Designing a minibinder for the FKBP-type domain of trigger factor

The binder covers a largely hydrophobic surface, edged by loops and charged side chains, on the FKBP-type PPIase domain of Ehrlichia ruminantium trigger factor. Every structure and outcome here is computed, and none is measured.

Target sequence: GDKVVVDYQNRIKGKMLKGGDTKDLAVIVGRGLVLKDFEDQLIGMKIGESKSFPIQFPDNYGVAYLVGKSADVSVTVKNIFMMKAI

Starting binder, 76 residues: SLFRMFKKNVKDMTDEEFAFKIVFLGPAITEEVRQYGSKKERKEYKKILKKYMKKYKKKDPGLYRALKRFYRMIEQ

Predicted structure:
């Protein structure tokens, strides 16, 4: 998949998470190295576009500290590189 | 680097913040250390993983299992 370079911010209940903002994170879509719900939101975004969306953790989520929580994510696409030559 | 930022911040994270960081970027941090980490960085990351595995083994078994998986990836 394409390589997308993003800035992002993560908040829970309006509070910025410690270490929850990063500039110039490189995400190779499809590699599964970042949370899938975040990775999926990058599909179809354009350079310079910003998006805000919730990531919700349902009551049966396997990480107890996140069960029933919602994180608010803001992301800005800084660049997109097409991976793999023809 | 992802590991350097993680190491810088991890001591000041709440349980909730740590849990989110692990599910959000844990695989990416681990892969970075596995592929490009120095011997020192691998040792440091394993030490952090062991510390938090001990902390969460009873409190959050799902978080514990994720950390254990990352630990095993570094040892491969």
């Amino acid at each position: 998949g394409d390589k997308v370079v993003v800035d992002y911010q993560n908040r829970i209940k309006g509070k910025m998470l410690k270490g929850g903002d990063t500039k110039d994170l490189a995400v190779i879509v499809g590699r599964g190295l970042v949370l899938k719900d975040f990775e999926d939101q990058l599909i179809g975004m354009k350079i310079g576009e910003s998006k805000s969306f919730p990531i919700q953790f349902p009551d049966n989520y396997g990480v107890a500290y996140l069960v029933g929580k919602s994180a608010d994510v803001s992301v800005t696409v800084k660049n997109i590189f097409m991976m793999k030559a023809i | 680097s992802l590991f350097r930022m993680f190491k810088k911040n991890v001591k000041d994270m709440t349980d909730e913040e740590f849990a989110f960081k692990i599910v959000f970027l844990g695989p990416a941090i681990t892969e970075e250390v596995r592929q490009y980490g120095s011997k020192k960085e691998r040792k440091e990351y394993k030490k952090i993983l062991k510390k938090y595995m001990k902390k969460y083994k009873k409190k959050d078994p799902g978080l514990y299992r994720a950390l254990k998986r990352f630990y095993r990836m570094i040892e491969q």

Each trial changes the parent, meaning the best binder so far, and is judged against it.

1. What follows from changing leucine 2 to phenylalanine, valine 23 to isoleucine, proline 27 to phenylalanine and alanine 28 to asparagine? Leu2 touches target Leu25, Val23 meets target Phe57 and Leu66, and the other two rest on target Leu33. Prediction: Computed binding drops sharply, and the binder cannot be placed reliably. Four larger side chains may crowd the interface.

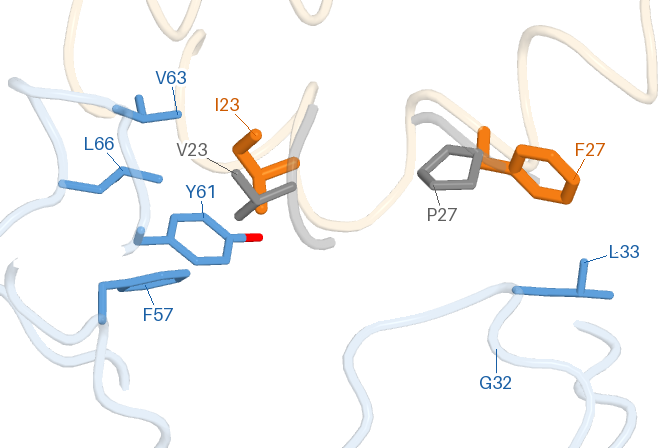
Valine 23 to isoleucine and proline 27 to phenylalanine near target Leu33, Phe57 and Leu66, with old side chains gray, new ones orange and target residues blue. The close-ups each come from a single predicted structure, whose polar contacts are dashed; the description keeps to bonds found in a majority of the models.

2. How does the binder fare with lysine 8 to glutamate, glutamate 17 to aspartate, lysine 21 to aspartate and leucine 25 to aspartate? Lys8 has no lasting contact, Glu17 and Lys21 hydrogen-bond to the target backbone at Lys18 and Gly19, and binder Leu25 meets target Leu25 and Val34. Prediction: The set is expected to hurt badly. The binder shifts and both backbone bonds vanish, although Asp25 bonds to target Asn10 and Lys18. The short aspartates probably cannot hold the original alignment.

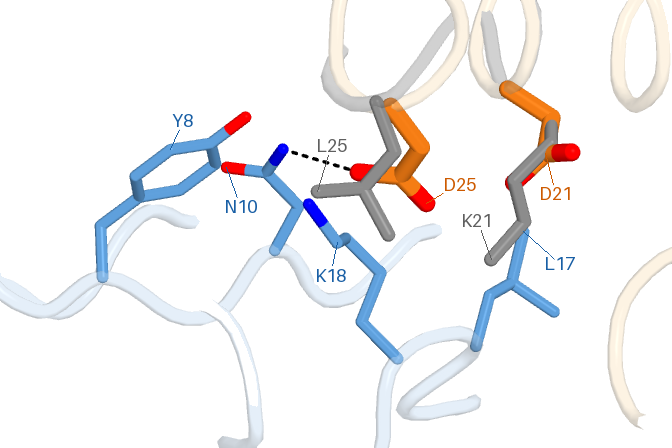
Leucine 25 to aspartate and lysine 21 to aspartate near target Asn10, Leu17 and Lys18, with the old binder overlaid on the new pose.

3. What about methionine 5 to lysine in helix 1 and alanine 66 to glutamate in helix 4, where neither old residue holds a target contact? Prediction: Computed binding goes up, and both changes enter the parent. Lys5 only grazes target Thr22 and Lys23, and Glu66 has no steady partner, so the contacts leave the gain unexplained.

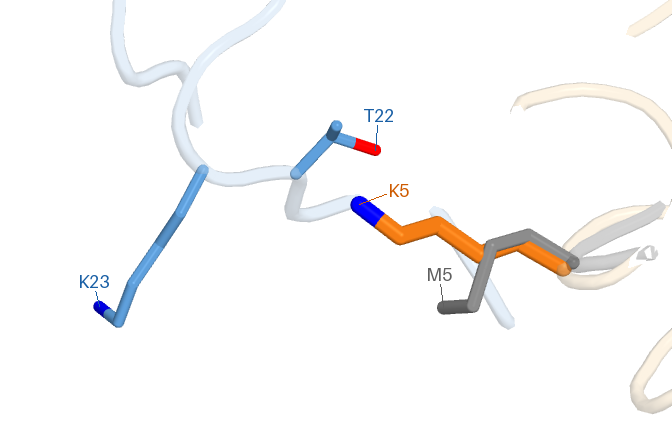
Methionine 5 to lysine beside target Thr22 and Lys23.

4. What comes of tyrosine 52 to lysine in helix 3 and isoleucine 74 to methionine in helix 4, both off the interface? Prediction: Computed binding is about level, and the parent stays. Neither new side chain engages the target, which probably explains the tie.

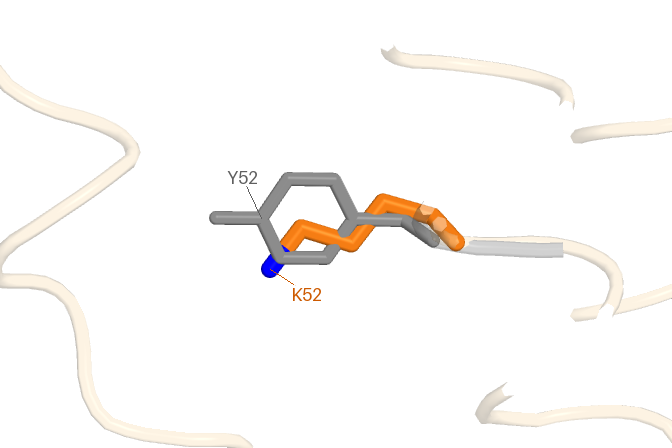
Tyrosine 52 to lysine, with no target residue near enough to draw.

5. What is the effect of glutamate 31 to tryptophan, aspartate 60 to tyrosine and arginine 65 to leucine? Glu31 touches target Leu33, loop residue Asp60 hydrogen-bonds to the backbone of target Ala64 and Tyr65, and Arg65 brushes target Gly62. Prediction: Computed binding goes far down. Tyr60 still touches target Tyr65 but loses both backbone bonds. Aspartate probably caps the start of that target helix, a job that tyrosine does poorly, though the other changes may share the blame.

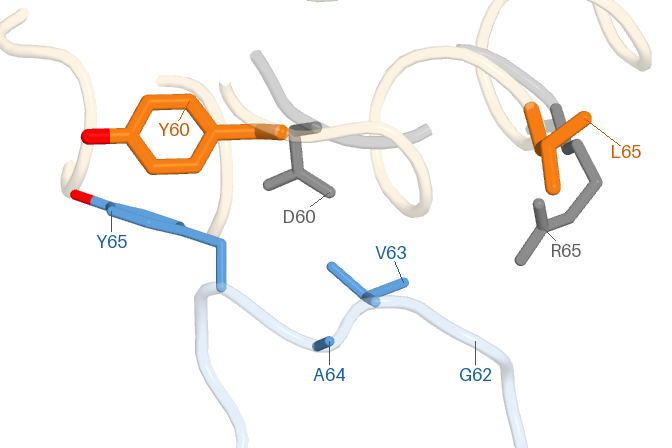
Aspartate 60 to tyrosine and arginine 65 to leucine near target Gly62, Ala64 and Tyr65.

6. How does helix 2 respond to aspartate 15 to isoleucine, phenylalanine 24 to tyrosine and glutamate 31 to tryptophan? Asp15 hydrogen-bonds to target Tyr65, Phe24 sits among target Tyr8, Asn10, Leu35 and Phe38, and Glu31 meets target Leu33. Prediction: These are expected to hurt greatly. Tyr24 adds a hydrogen bond to target Asn10, while Ile15 cannot bond to Tyr65. That loss, or a hydroxyl in a mostly nonpolar pocket, may be costly.

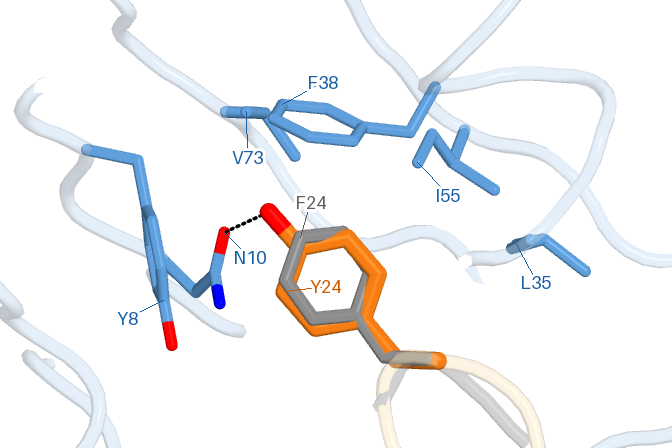
Phenylalanine 24 to tyrosine among target Tyr8, Asn10, Leu35 and Phe38.

7. What happens with lysine 5 to methionine, lysine 21 to aspartate, proline 27 to glycine and proline 61 to lysine? Lys5 grazes target Thr22 and Lys23, Lys21 bonds to target Gly19, Pro27 meets target Leu33, and Pro61 has no steady partner. Prediction: Computed binding hardly moves, so the parent is kept. The bond to Gly19 goes and Gly27 only skims Leu33, suggesting that neither contact is essential.

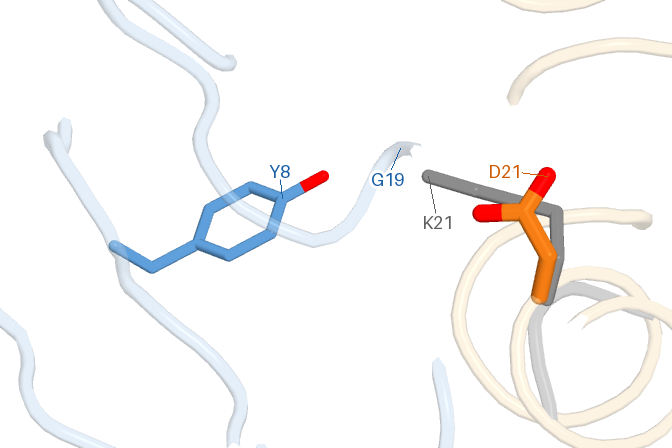
Lysine 21 to aspartate near target Tyr8 and Gly19.

8. What results from asparagine 9 to aspartate, valine 23 to isoleucine and phenylalanine 24 to lysine? Asn9 lies against target Lys18 and Gly19, Val23 against target Phe57 and Leu66, and Phe24 in its pocket. Prediction: Computed binding falls steeply. Lys24 stays in the pocket and bonds to target Asn10, while Ile23 trades target Phe57 for Val63. Burying a charge in place of a ring is a likely cost.

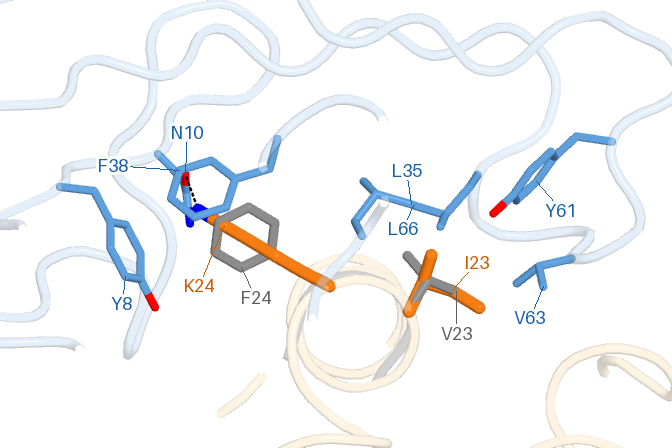
Phenylalanine 24 to lysine and valine 23 to isoleucine near target Asn10, Phe38, Val63 and Leu66.

9. What about lysine 5 to glutamine and glutamate 16 to glutamine? Lys5 brushes target Thr22 and Lys23, while Glu16 in helix 2 touches target Ile12 and forms a salt bridge with target Lys69. Prediction: Computed binding probably goes down. Gln5 gains a hydrogen bond to Thr22, but neutral Gln16 loses the salt bridge, which may matter more.

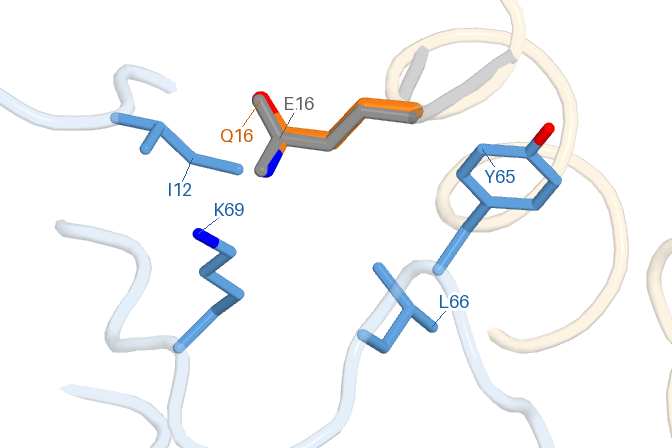
Glutamate 16 to glutamine near target Ile12 and Lys69.

10. Where do methionine 13 to leucine, phenylalanine 24 to lysine, alanine 28 to aspartate and threonine 30 to glutamate lead? Met13 touches target Lys18, Phe24 fills its pocket, Ala28 lies against target Leu33, and Thr30 lacks a lasting contact. Prediction: They are expected to hurt severely, and no dependable complex emerges. Charges at 24 and 28 probably suit their hydrophobic surroundings poorly.

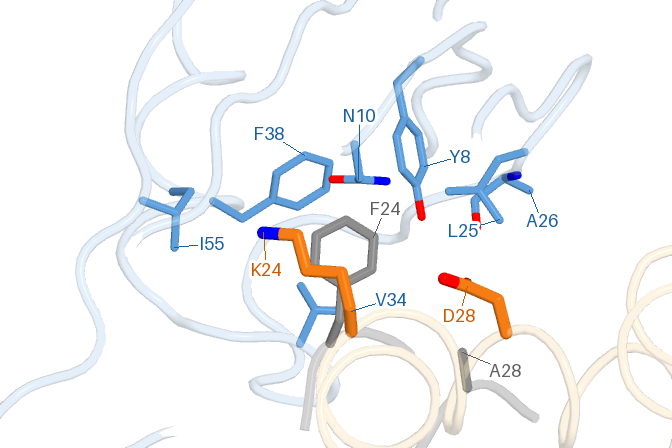
Phenylalanine 24 to lysine and alanine 28 to aspartate near target Tyr8, Val34 and Phe38.

11. How do asparagine 9 to aspartate, alanine 19 to tryptophan and phenylalanine 24 to tryptophan fare? Asn9 meets target Lys18 and Gly19, Ala19 faces target Leu66, and Phe24 reaches target Phe38 in the pocket. Prediction: Computed binding goes far down, and the binder's placement becomes uncertain. One or both tryptophans may be too large for helix 2 to seat.

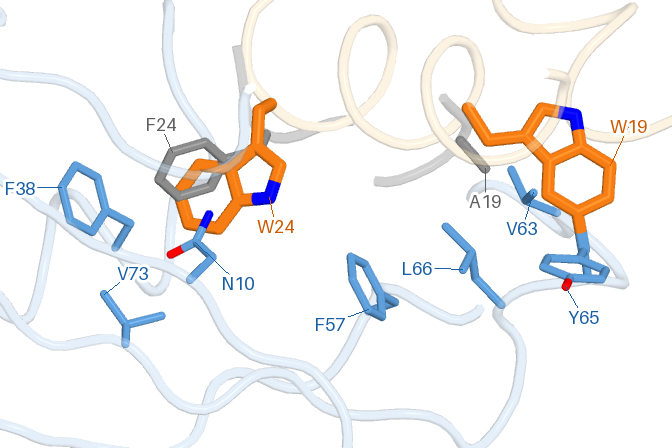
Phenylalanine 24 to tryptophan and alanine 19 to tryptophan near target Phe38, Tyr65 and Leu66.

12. What follows from aspartate 15 to methionine and phenylalanine 20 to valine? Asp15 bonds to target Tyr65, and Phe20 in helix 2 nestles among target Asn10, Leu17, Phe57 and Ala71. Prediction: The pair is expected to hurt a great deal. Val20 keeps only Leu17 and Phe57, and Met15 touches Tyr65 without a hydrogen bond. An underfilled hollow and the missing bond may both contribute.

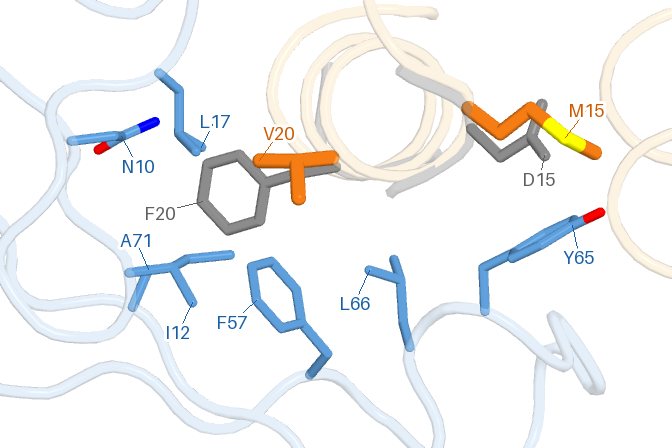
Phenylalanine 20 to valine and aspartate 15 to methionine near target Leu17, Phe57, Tyr65 and Ala71.

13. What is the effect of lysine 8 to glutamate, leucine 25 to valine and proline 27 to lysine? Lys8 has no steady partner, binder Leu25 touches target Leu25, and Pro27 rests on target Leu33. Prediction: Computed binding goes up, and all three join the parent. Val25 makes only light contacts, Lys27 still meets Leu33, and binder Glu31 now pairs with target Arg31. Removing proline may steady helix 2, a benefit that flexible glycine would not have offered in trial 7, but no change is isolated.

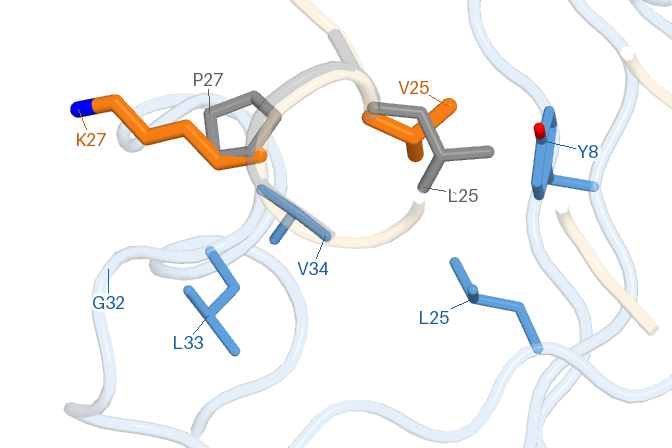
Leucine 25 to valine and proline 27 to lysine near target Leu25, Leu33 and Val34.

14. What comes of aspartate 15 to methionine and glutamate 31 to tyrosine? Asp15 bonds to target Tyr65, while Glu31 touches target Leu33 and forms a salt bridge with target Arg31. Prediction: Computed binding goes down. The new side chains still touch Tyr65 and Leu33, but the hydrogen bond and salt bridge are gone, and packing alone apparently cannot replace them.

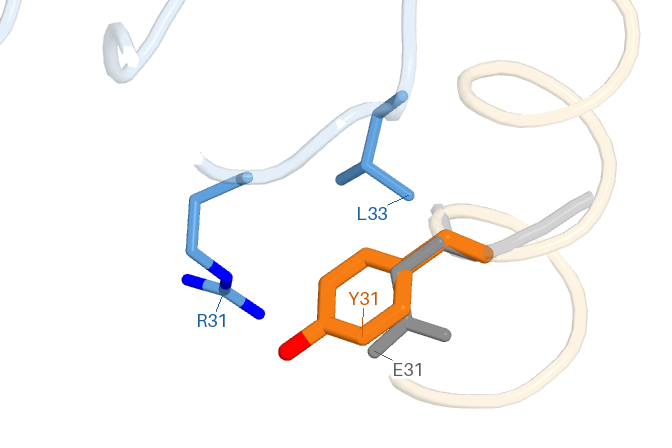
Glutamate 31 to tyrosine beside target Arg31 and Leu33.

15. What happens with leucine 2 to isoleucine, lysine 5 to phenylalanine and methionine 13 to phenylalanine, in helix 1 and the next loop? Leu2 meets target Leu25, Lys5 skims target Thr22 and Lys23, and Met13 touches target Lys18. Prediction: Computed binding drops sharply. Ile2 keeps its partner, Phe5 reaches target Gly19 and Asp21, and Phe13 adds Gly19. The contacts give no clear reason, though rings may suit this polar loop poorly.

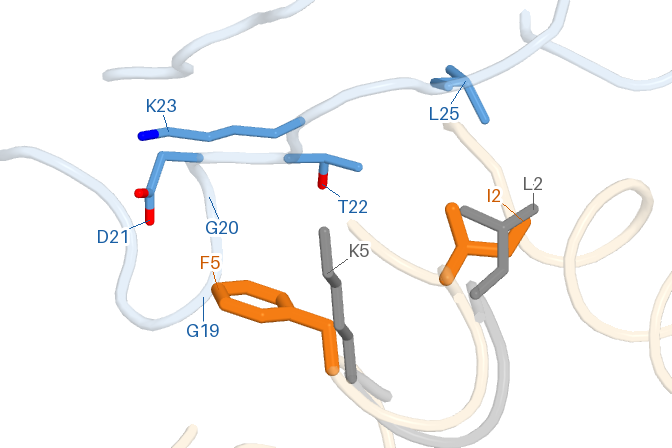
Lysine 5 to phenylalanine and leucine 2 to isoleucine near target Gly19, Asp21 and Leu25.

16. How does the binder fare with phenylalanine 3 to tyrosine, lysine 21 to alanine, glutamine 35 to valine and phenylalanine 70 to leucine? Only Lys21 has steady contacts, hydrogen-bonding to target Tyr8 and Gly19. Prediction: The set is expected to help slightly, and all four are kept. None of the new residues holds a target contact, but binder Lys5 now engages target Gly19 and Asp21. The smaller Ala21 may make room for it.

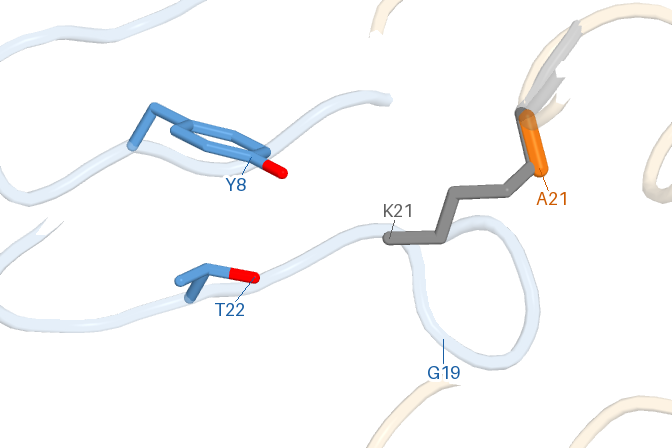
Lysine 21 to alanine near target Tyr8, Gly19 and Thr22.

The best design combines the changes from trials 3, 13 and 16, and its predicted binding is far better than that of the starting binder.

Final sequence: SLYRKFKENVKDMTDEEFAFAIVFVGKAITEEVRVYGSKKERKEYKKILKKYMKKYKKKDPGLYRELKRLYRMIEQ

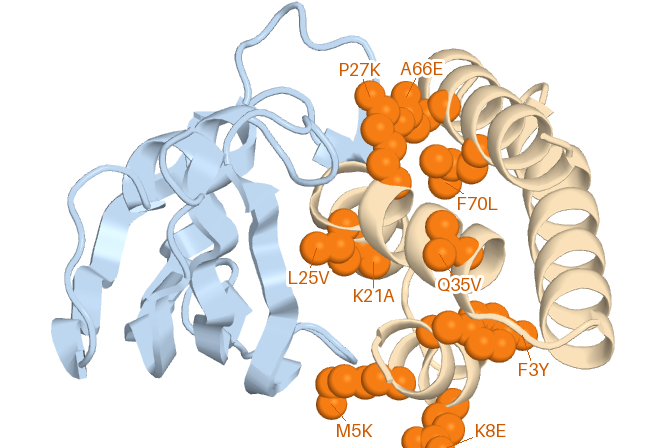
The final complex, with the target pale blue, the binder pale orange and side chains that differ from the start as orange spheres.

The predictions favor a hydrophobic center on binder helix 2: Phe20 against target Leu17 and Phe57, Phe24 in the pocket by target Leu35 and Phe38, and compact Ala19, Val23 and Ala28 alongside. Around it they favor acidic residues, with binder Asp15 bonding to target Tyr65, Glu16 to target Lys69, Glu31 to target Arg31, and Asp60 to the target backbone at Ala64 and Tyr65. Lysines at binder positions 5 and 27 and smaller residues at 21 and 25 accompany the gains.

Because every trial combines changes, single-position lessons remain inferences. The predictions argue against replacing either central phenylalanine, enlarging their compact neighbors, putting charge at 24, 25 or 28, and trading the acidic rim for hydrophobic side chains.